The target is a HIT domain-containing protein: MINFELDERLAADTLPIADLPLSRVLLMNDARYPWVILVPRHASISEVFELSANDQQQLWREATQLGDAMKEALGGDKVNIAALGNVVSQLHVHVVIRRHSDATWPAPVWGNGSPKPYDLDEQAQLRDQLLALINGLDV

The starting binder, a nanobody numbered sequentially along its chain: QLQLVESGGGLVQAGGSLRLSCTASGSTDSMGWFRQGPGKEREFVAVITKSRGKAYYVDSVKGRFTISRDNAKNTLYLQMNSLKSEDTAVYYCAAIKGSNSWFWNYWGKGTRVTVSS

In silico complex, binder last:
Amino acid sequence: MINFELDERLAADTLPIADLPLSRVLLMNDARYPWVILVPRHASISEVFELSANDQQQLWREATQLGDAMKEALGGDKVNIAALGNVVSQLHVHVVIRRHSDATWPAPVWGNGSPKPYDLDEQAQLRDQLLALINGLDV
Amino acid sequence: QLQLVESGGGLVQAGGSLRLSCTASGSTDSMGWFRQGPGKEREFVAVITKSRGKAYYVDSVKGRFTISRDNAKNTLYLQMNSLKSEDTAVYYCAAIKGSNSWFWNYWGKGTRVTVSS
Repeated sequence: MINFELDERLAADTLPIADLPLSRVLLMNDARYPWVILVPRHASISEVFELSANDQQQLWREATQLGDAMKEALGGDKVNIAALGNVVSQLHVHVVIRRHSDATWPAPVWGNGSPKPYDLDEQAQLRDQLLALINGLDV
Repeated sequence: QLQLVESGGGLVQAGGSLRLSCTASGSTDSMGWFRQGPGKEREFVAVITKSRGKAYYVDSVKGRFTISRDNAKNTLYLQMNSLKSEDTAVYYCAAIKGSNSWFWNYWGKGTRVTVSS
């Protein structure tokens, strides 16, 4: 059992997907956007610069490669990558696929409107697809 | 309404090969293959992206199956090599199309693949 533990608020708002070499991948439970969260599996880390240089590079590789794969597979216009942390201090990186036609373009998604939870069929389809994308990454 | 028509299924011995085709009646954002084995849930097999033609596969077929796309013909292919009995399934072509859809919203009727041992 690893000593890493996912923050309860992150767990409550997301669906677990998989682990990459460094990060746990979570799907934000908001069907308005393909939106994943990468949580580096380190105890007691709140800022990117608390990671070693190698882990900082690994985190960026994981975020950018997954973001690229998602943008291409799902037909997005842009990827937003951000580390905020104003509410949940545990270090986590958002990767959000955007379209010019999405609900909040060009505004950021954070704090904007109400989440639309996935139904069971939507969860299964997207989870399987995300797993396939993750398995195809060179991370 | 976008229509997707699969072909190329059949009976094949283990270790053999088949090539599936799927013709779309119009353009799509993404196209992919799913399959449903006897008594199982439908599962993702592969997707190919429109713009850069990147391919992604479920782990169980990686290295054996190749997805490809001919945009001029609106046709998706799945080359299946080194077939195993667990590859027996109805194979479905699927597509994502529409400005507000992030989900596979168009499906073909499927083509049956049977791998005998």

Nothing was measured experimentally; all structures and binding effects are computational predictions.

## Round 1

Within the binder, lysine in place of Arg52, tyrosine in place of Trp102 and histidine in place of Phe103 decreased predicted affinity for the target. Neither the starting design nor this variant could be placed reliably on the target, so no contacts explain the loss. The starting design was kept.

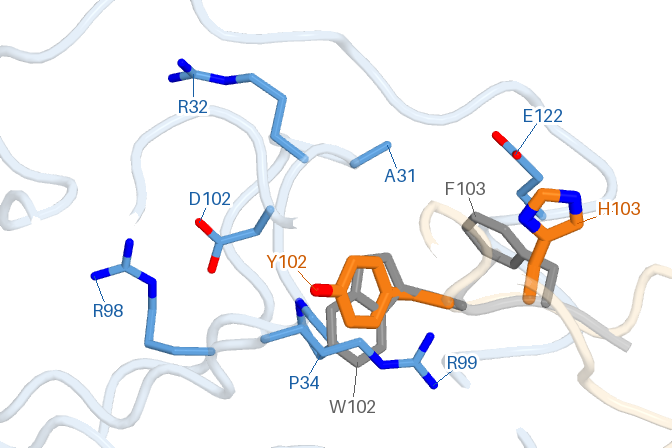
Tyrosine in place of Trp102 and histidine in place of Phe103, with old side chains gray, new ones orange and target residues, including Pro34 and Arg99, blue. Dashes in these pictures mark polar contacts in a single prediction; some don't hold up in repeat predictions, and the text doesn't count them.

## Round 2

With aspartate in place of Asn100 and tyrosine in place of Trp102, the binder's computed affinity came out behind that of the starting design. Its position on the target remained uncertain, leaving no structural explanation, and both mutations were dropped.

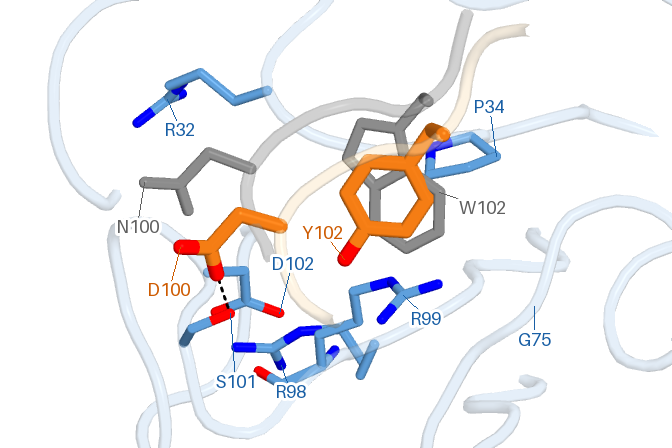
Aspartate in place of Asn100 and tyrosine in place of Trp102, with the target's Pro34 and Arg99.

## Round 3

Leucine in place of Phe103 and threonine in place of Trp104 gave the binder a firmer predicted hold than the starting design had. It now settled into a defined position, with Leu103 making a backbone hydrogen bond to the target's Gln129 and Thr104 resting against the target's Gln125.

Two smaller side chains may have let this loop approach the target helix more closely than two aromatic rings did, though neither mutation was tested alone. This became the best design so far.

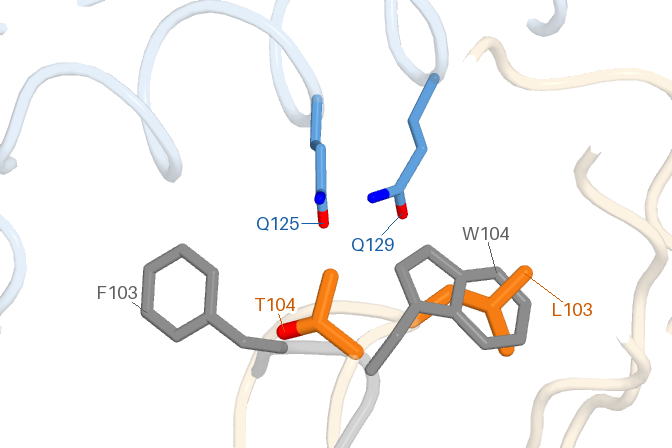
Leucine in place of Phe103 and threonine in place of Trp104, with the target's Gln125 and Gln129 and the old binder overlaid on the new pose.

## Round 4

When proline in place of Arg52 and valine in place of Leu103 were introduced, predicted binding was severely impaired. The binder's Arg52 had formed salt bridges with the target's Asp68 and Glu72, plus a backbone hydrogen bond to that glutamate. Proline has no charge and restricts the backbone, while valine's branching might have disturbed the backbone bond to the target's Gln129. The variant had no dependable placement and was discarded.

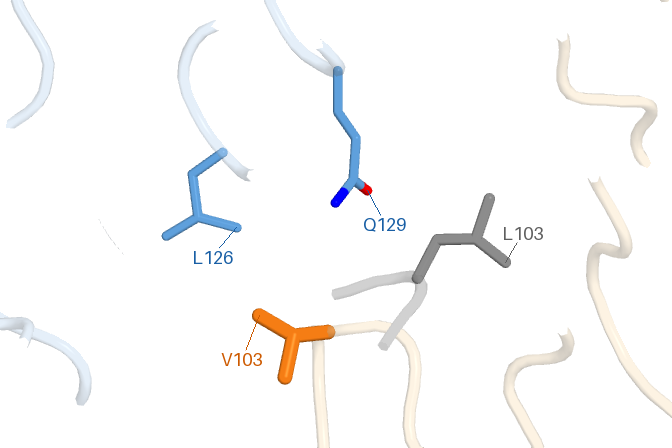
Valine in place of Leu103, overlaid on the earlier pose with the target's Leu126 and Gln129.

## Round 5

The binder received glycine in place of Ser30 and glutamine in place of Ser101, and its modelled grip loosened. Its Ser30 had hydrogen-bonded to the backbone of the target's Ala73, whereas its Ser101 had only grazed the target's Leu74 and Arg99. Glycine cannot supply that side-chain bond, and glutamine needs more room than serine. Either might explain why the variant lost its clear placement, and neither was kept.

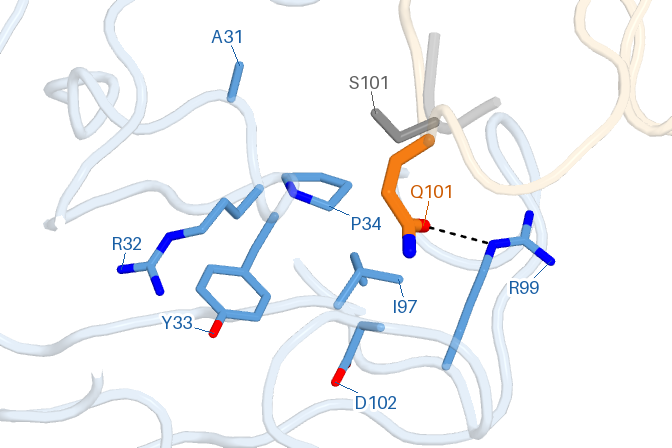
Glutamine in place of the binder's Ser101, with the target's Tyr33, Pro34 and Arg99.

## Round 6

Methionine in place of Ser30, tyrosine in place of Arg52 and alanine in place of Tyr56 greatly decreased the binder's predicted affinity. Tyr56 had lain against the target's Ala69, Ala132, Leu133 and Gly136, a largely nonpolar helical surface that alanine is probably too short to cover. The serine hydroxyl and arginine charge disappeared too, so blame cannot be assigned to one change. The variant could not be positioned reliably and was set aside.

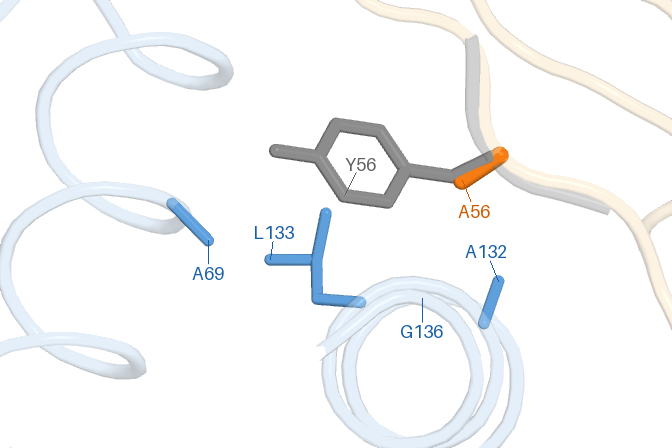
Alanine in place of Tyr56, overlaid on the earlier pose with the target's Ala69, Ala132, Leu133 and Gly136.

## Round 7

With leucine in place of Thr49 and histidine in place of Arg52, computed affinity came out far behind the best design so far. Both original binder residues had engaged the target's Glu72, threonine by a hydrogen bond and arginine by a salt bridge. Leucine's side chain donates no hydrogen bond, and histidine is short and mostly neutral, so the carboxylate probably lost two partners. No convincing complex emerged, and both mutations were dropped.

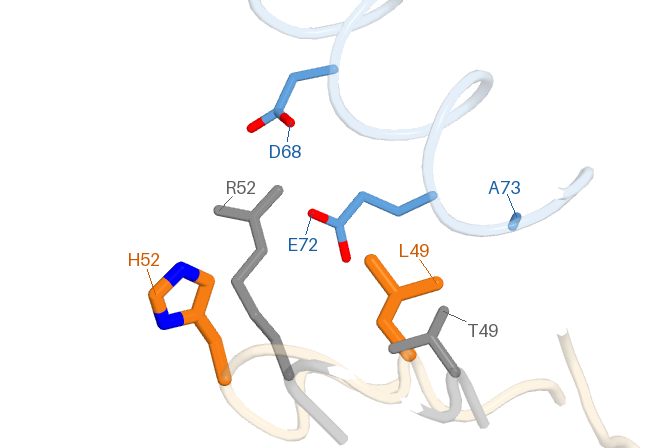
Leucine in place of Thr49 and histidine in place of Arg52, with the target's Asp68, Glu72 and Ala73.

## Round 8

Serine in place of Arg52 and tryptophan in place of Tyr56 left the binder's expected hold much looser than that of the best design so far. Serine cannot form the salt bridges to the target's Asp68 and Glu72. Tryptophan kept an aromatic ring for the patch around the target's Leu133, but with arginine gone and the placement uncertain, its own effect could not be read. Neither was retained.

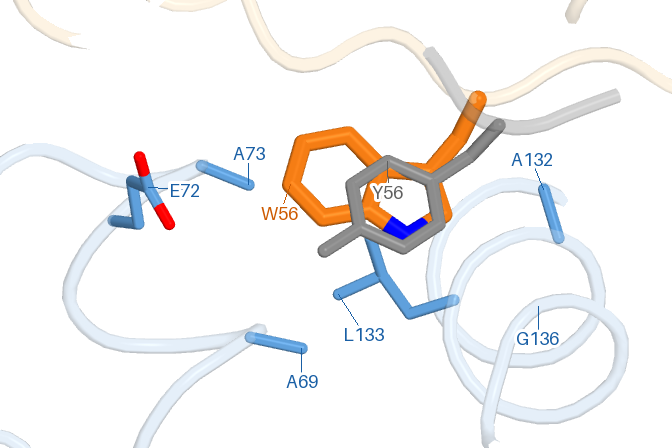
Tryptophan in place of Tyr56, with the target's Ala69, Ala73, Ala132 and Leu133.

## Round 9

For asparagine in place of Thr49 and leucine in place of Tyr56, the predicted verdict was a large impairment of binding. The binder still had Arg52, yet lost its defined position, so arginine alone was not enough. Asparagine may have missed threonine's hydrogen bond to the target's Glu72, or leucine may have fitted the helical surface less well than a flat ring. The pair was rejected.

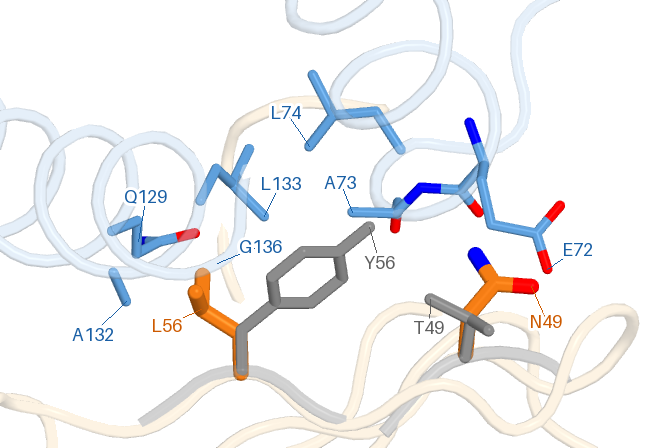
Asparagine in place of Thr49 and leucine in place of Tyr56, overlaid on the earlier pose with the target's Glu72, Ala73 and Leu133.

## Round 10

The binder was given leucine in place of Trp102 and threonine in place of Leu103, and its computed grip loosened. Trp102 had nestled among the target's Pro34, Leu74, Tyr118, Leu126 and Leu130, also hydrogen-bonding to that tyrosine. Leucine would fill less of this hydrophobic site and lacks the ring's donor, while threonine might have shifted the backbone bond to the target's Gln129. The variant, with no clear placement, was not kept.

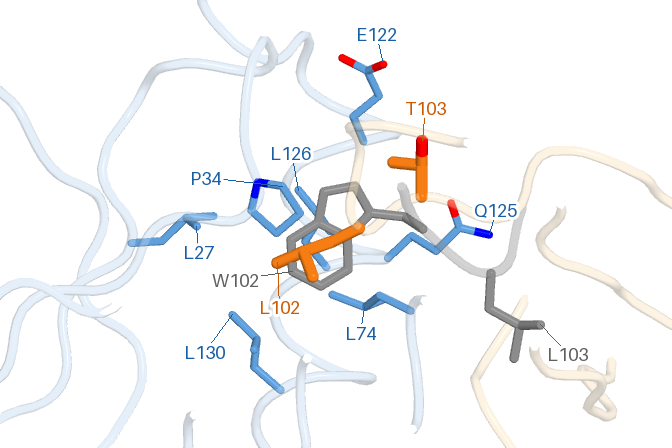
Leucine in place of Trp102 and threonine in place of Leu103, with the target's Pro34, Leu74 and Leu126.

## Round 11

Tryptophan in place of both Ser99 and Asn100 decreased the binder's predicted affinity. The serine had made a backbone hydrogen bond to the target's Arg99, which the asparagine only brushed. Two bulky rings may have crowded this stretch of loop, although the modelled complex was too uncertain to show it. The round 3 design remained the best so far.

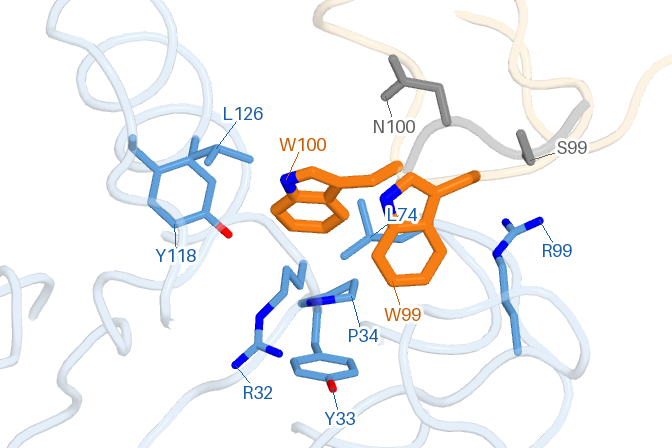
Tryptophan in place of Ser99 and Asn100, with the target's Tyr33, Pro34 and Arg99.

## Round 12

With asparagine in place of Ser30 and tyrosine in place of Trp102, computed affinity came out ahead of the best design so far. The binder's Asn30 hydrogen-bonded to the target backbone at both Glu72 and Ala73, where serine had reached only the latter. Tyr102 kept the contacts with the target's Pro34, Leu74 and Tyr118, gave up Leu126 and Leu130, and added hydrogen bonds to the target backbone at Ala31 and Tyr33.

Elsewhere, the binder's Asn100 and Thr104 gained hydrogen bonds to the target's Ser101 and Gln125, respectively. This richer polar network plausibly helped, and both mutations were carried forward. Tyr102 had also featured in the losses of rounds 1 and 2, a reminder that a combined result does not judge each member.

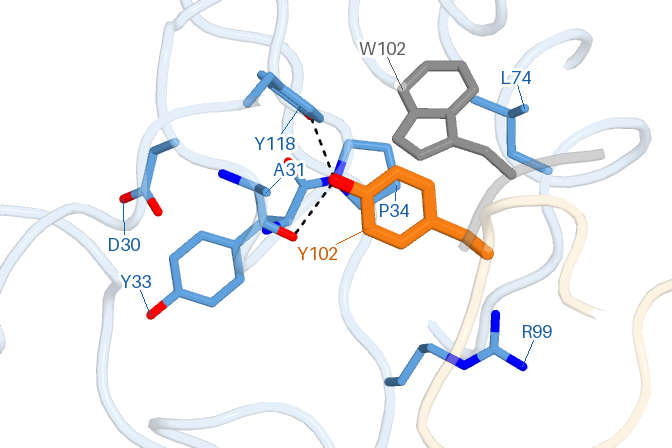
Tyrosine in place of Trp102, with the target's Ala31, Tyr33, Pro34, Leu74 and Tyr118.

## Round 13

Arginine in place of Ser51 and leucine in place of Lys54 made the binder's predicted hold firmer than that of the best design so far. Arg51 replaced a hydrogen bond to the target's Glu72 with a salt bridge, and Leu54 lay against that glutamate as lysine had.

The binder's Arg52 lost its own bridge to the glutamate but kept the one to the target's Asp68, so each acid now had its own arginine. That pairing may have helped, as may new packing of the binder's Leu103 against the target's Gln125 and Leu126. Both mutations were kept.

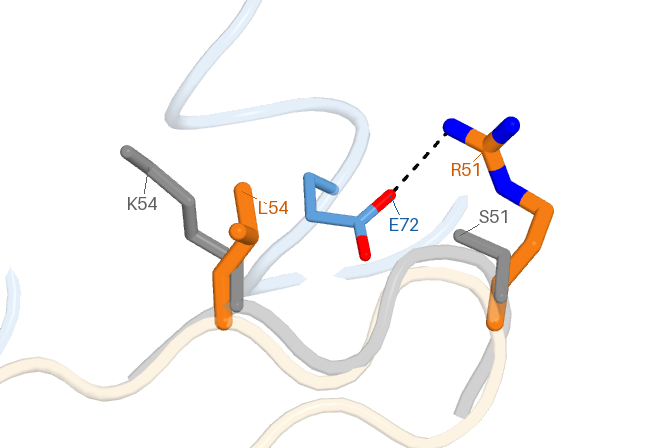
Arginine in place of Ser51 and leucine in place of Lys54, with the target's Glu72.

## Round 14

When the binder took glutamine in place of Ile96, aspartate in place of Ser99 and leucine in place of Thr104, predicted binding improved greatly. Asp99 preserved the backbone hydrogen bond to the target's Arg99, packed against it and gained a hydrogen bond to the target's Ser101, which the binder's Asn100 released. A negative charge probably suits the neighbourhood of that arginine, although no salt bridge appeared.

Gln96 lightly touched the target's Leu74 and Arg99, where isoleucine had made no steady contact. Leu104 kept the backbone bond to the target's Gln125 but lost threonine's side-chain bond. These modest changes do not fully explain so large a gain. All three mutations were carried forward.

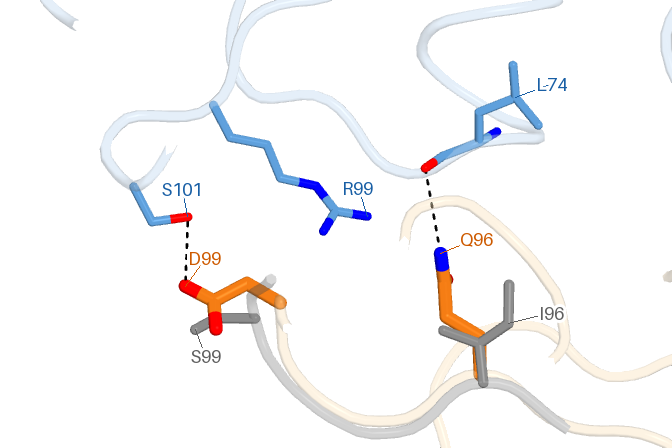
Glutamine in place of Ile96 and aspartate in place of Ser99, with the target's Leu74, Arg99 and Ser101.

## Round 15

The binder received aspartate in place of Asn30, serine in place of Arg52 and histidine in place of Leu104, and its modelled grip loosened sharply. Aspartate lacks asparagine's donor group for the target backbone at Glu72 and Ala73, and serine cannot form the salt bridge to the target's Asp68. Both also made the binder more negative opposite an acidic helix. With no trustworthy placement, histidine's effect near the target's Gln125 was unclear. None was kept.

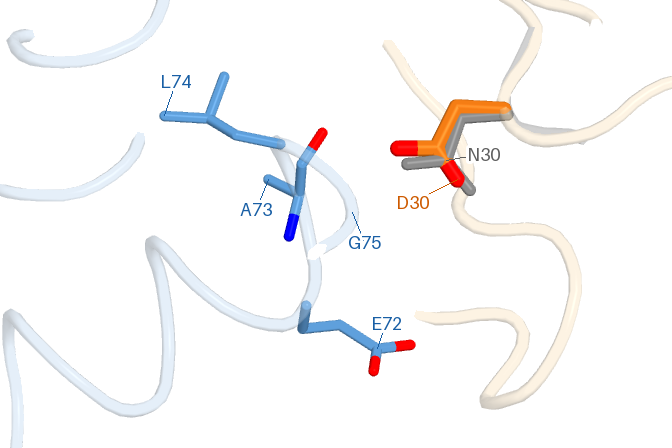
Aspartate in place of Asn30, overlaid on the earlier pose with the target's Glu72, Ala73, Leu74 and Gly75.

## Round 16

Tyrosine in place of Arg52 and phenylalanine in place of Tyr102 greatly decreased the binder's predicted affinity. Here the complex stayed well defined. Tyr52 retained the packing and backbone bond to the target's Glu72 but lost the salt bridge to its Asp68, while Phe102 touched the target's Pro34, Leu74 and Arg99 just as tyrosine had.

The missing charge is therefore the likeliest cause, though the tyrosine hydroxyl at 102 also went, as did a hydrogen bond from the binder's Lys62 to the target's Asn135. Both mutations were dropped.

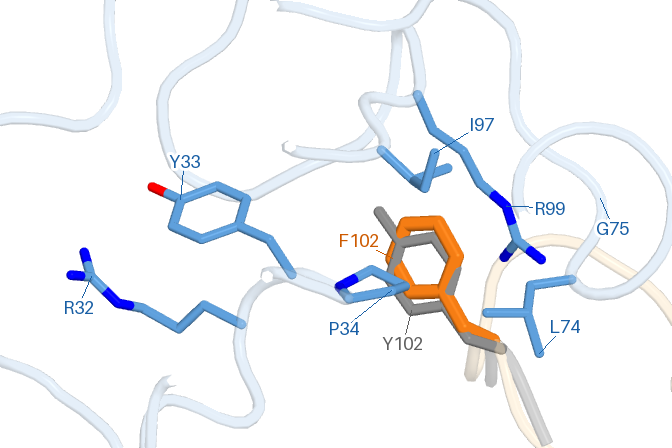
Phenylalanine in place of Tyr102, with the target's Pro34, Leu74 and Arg99.

## Round 17

With threonine in place of Arg52, leucine in place of Gly53 and aspartate in place of Tyr102, computed affinity fell far behind the best design so far. The changes removed the partner of the target's Asp68, added bulk where glycine had skimmed the target's Glu72, and offered a charge to its nonpolar Pro34 and Leu74. Any of these could have cost the binder its defined position, and none was retained.

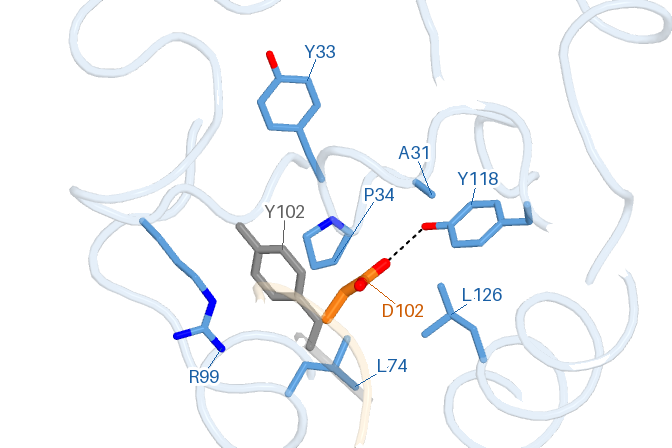
Aspartate in place of the binder's Tyr102, with the target's Pro34, Leu74, Arg99 and Tyr118.

## Round 18

Glutamate in place of Asn100, leucine in place of Tyr102 and glutamine in place of Leu104 left the binder's expected hold much looser than that of the best design so far. Asn100 had scarcely reached the target's Arg99, and Leu104 had bonded to the target's Gln125 through its backbone. Losing the ring at 102 is thus a reasonable suspect, as in round 10, but the variant could not be placed well enough to tell. It was discarded.

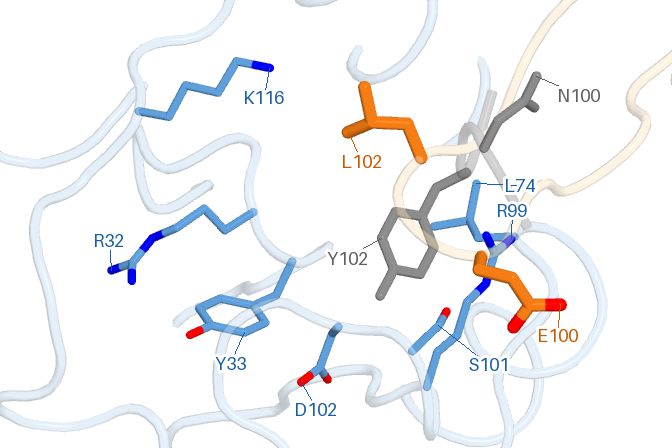
Glutamate in place of Asn100 and leucine in place of Tyr102, overlaid on the earlier pose with the target's Tyr33, Leu74 and Arg99.

## What this target wants

The best design overall came from round 14, with a confidently modelled interface and far better predicted binding than the start: QLQLVESGGGLVQAGGSLRLSCTASGSTDNMGWFRQGPGKEREFVAVITKRRGLAYYVDSVKGRFTISRDNAKNTLYLQMNSLKSEDTAVYYCAAQKGDNSYLLNYWGKGTRVTVSS

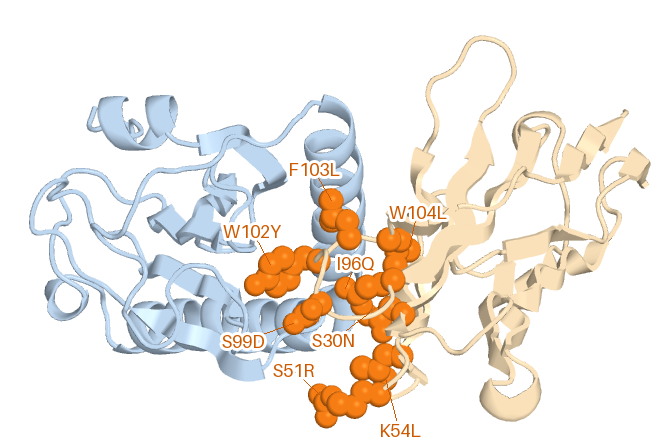
The whole final complex, with the target pale blue, the binder pale orange and side chains that differ from the start as orange spheres.

The predictions favor positive charge and hydrogen-bond donors facing the target helix that carries Asp68, Glu72 and Ala73. The binder's Arg51 and Arg52 supplied the salt bridges, and its Asn30 and Thr49 supplied hydrogen bonds. They also favor aromatic rings at binder positions 56 and 102, the first against the target's Ala73 and Leu133, the second against its Pro34, Leu74 and Arg99. A small polar or acidic residue at binder position 99 suited the target loop at Arg99 and Ser101, while leucines at binder positions 103 and 104 suited the helix around the target's Gln125.

The predictions argue against replacing the binder's Arg52, since every variant lacking it fared worse. They also disfavor replacing its Thr49, removing the rings at 56 or 102, and placing pairs of bulky aromatics at 99 and 100 or at 103 and 104. Because mutations always came in groups, each preference for a single position remains an inference.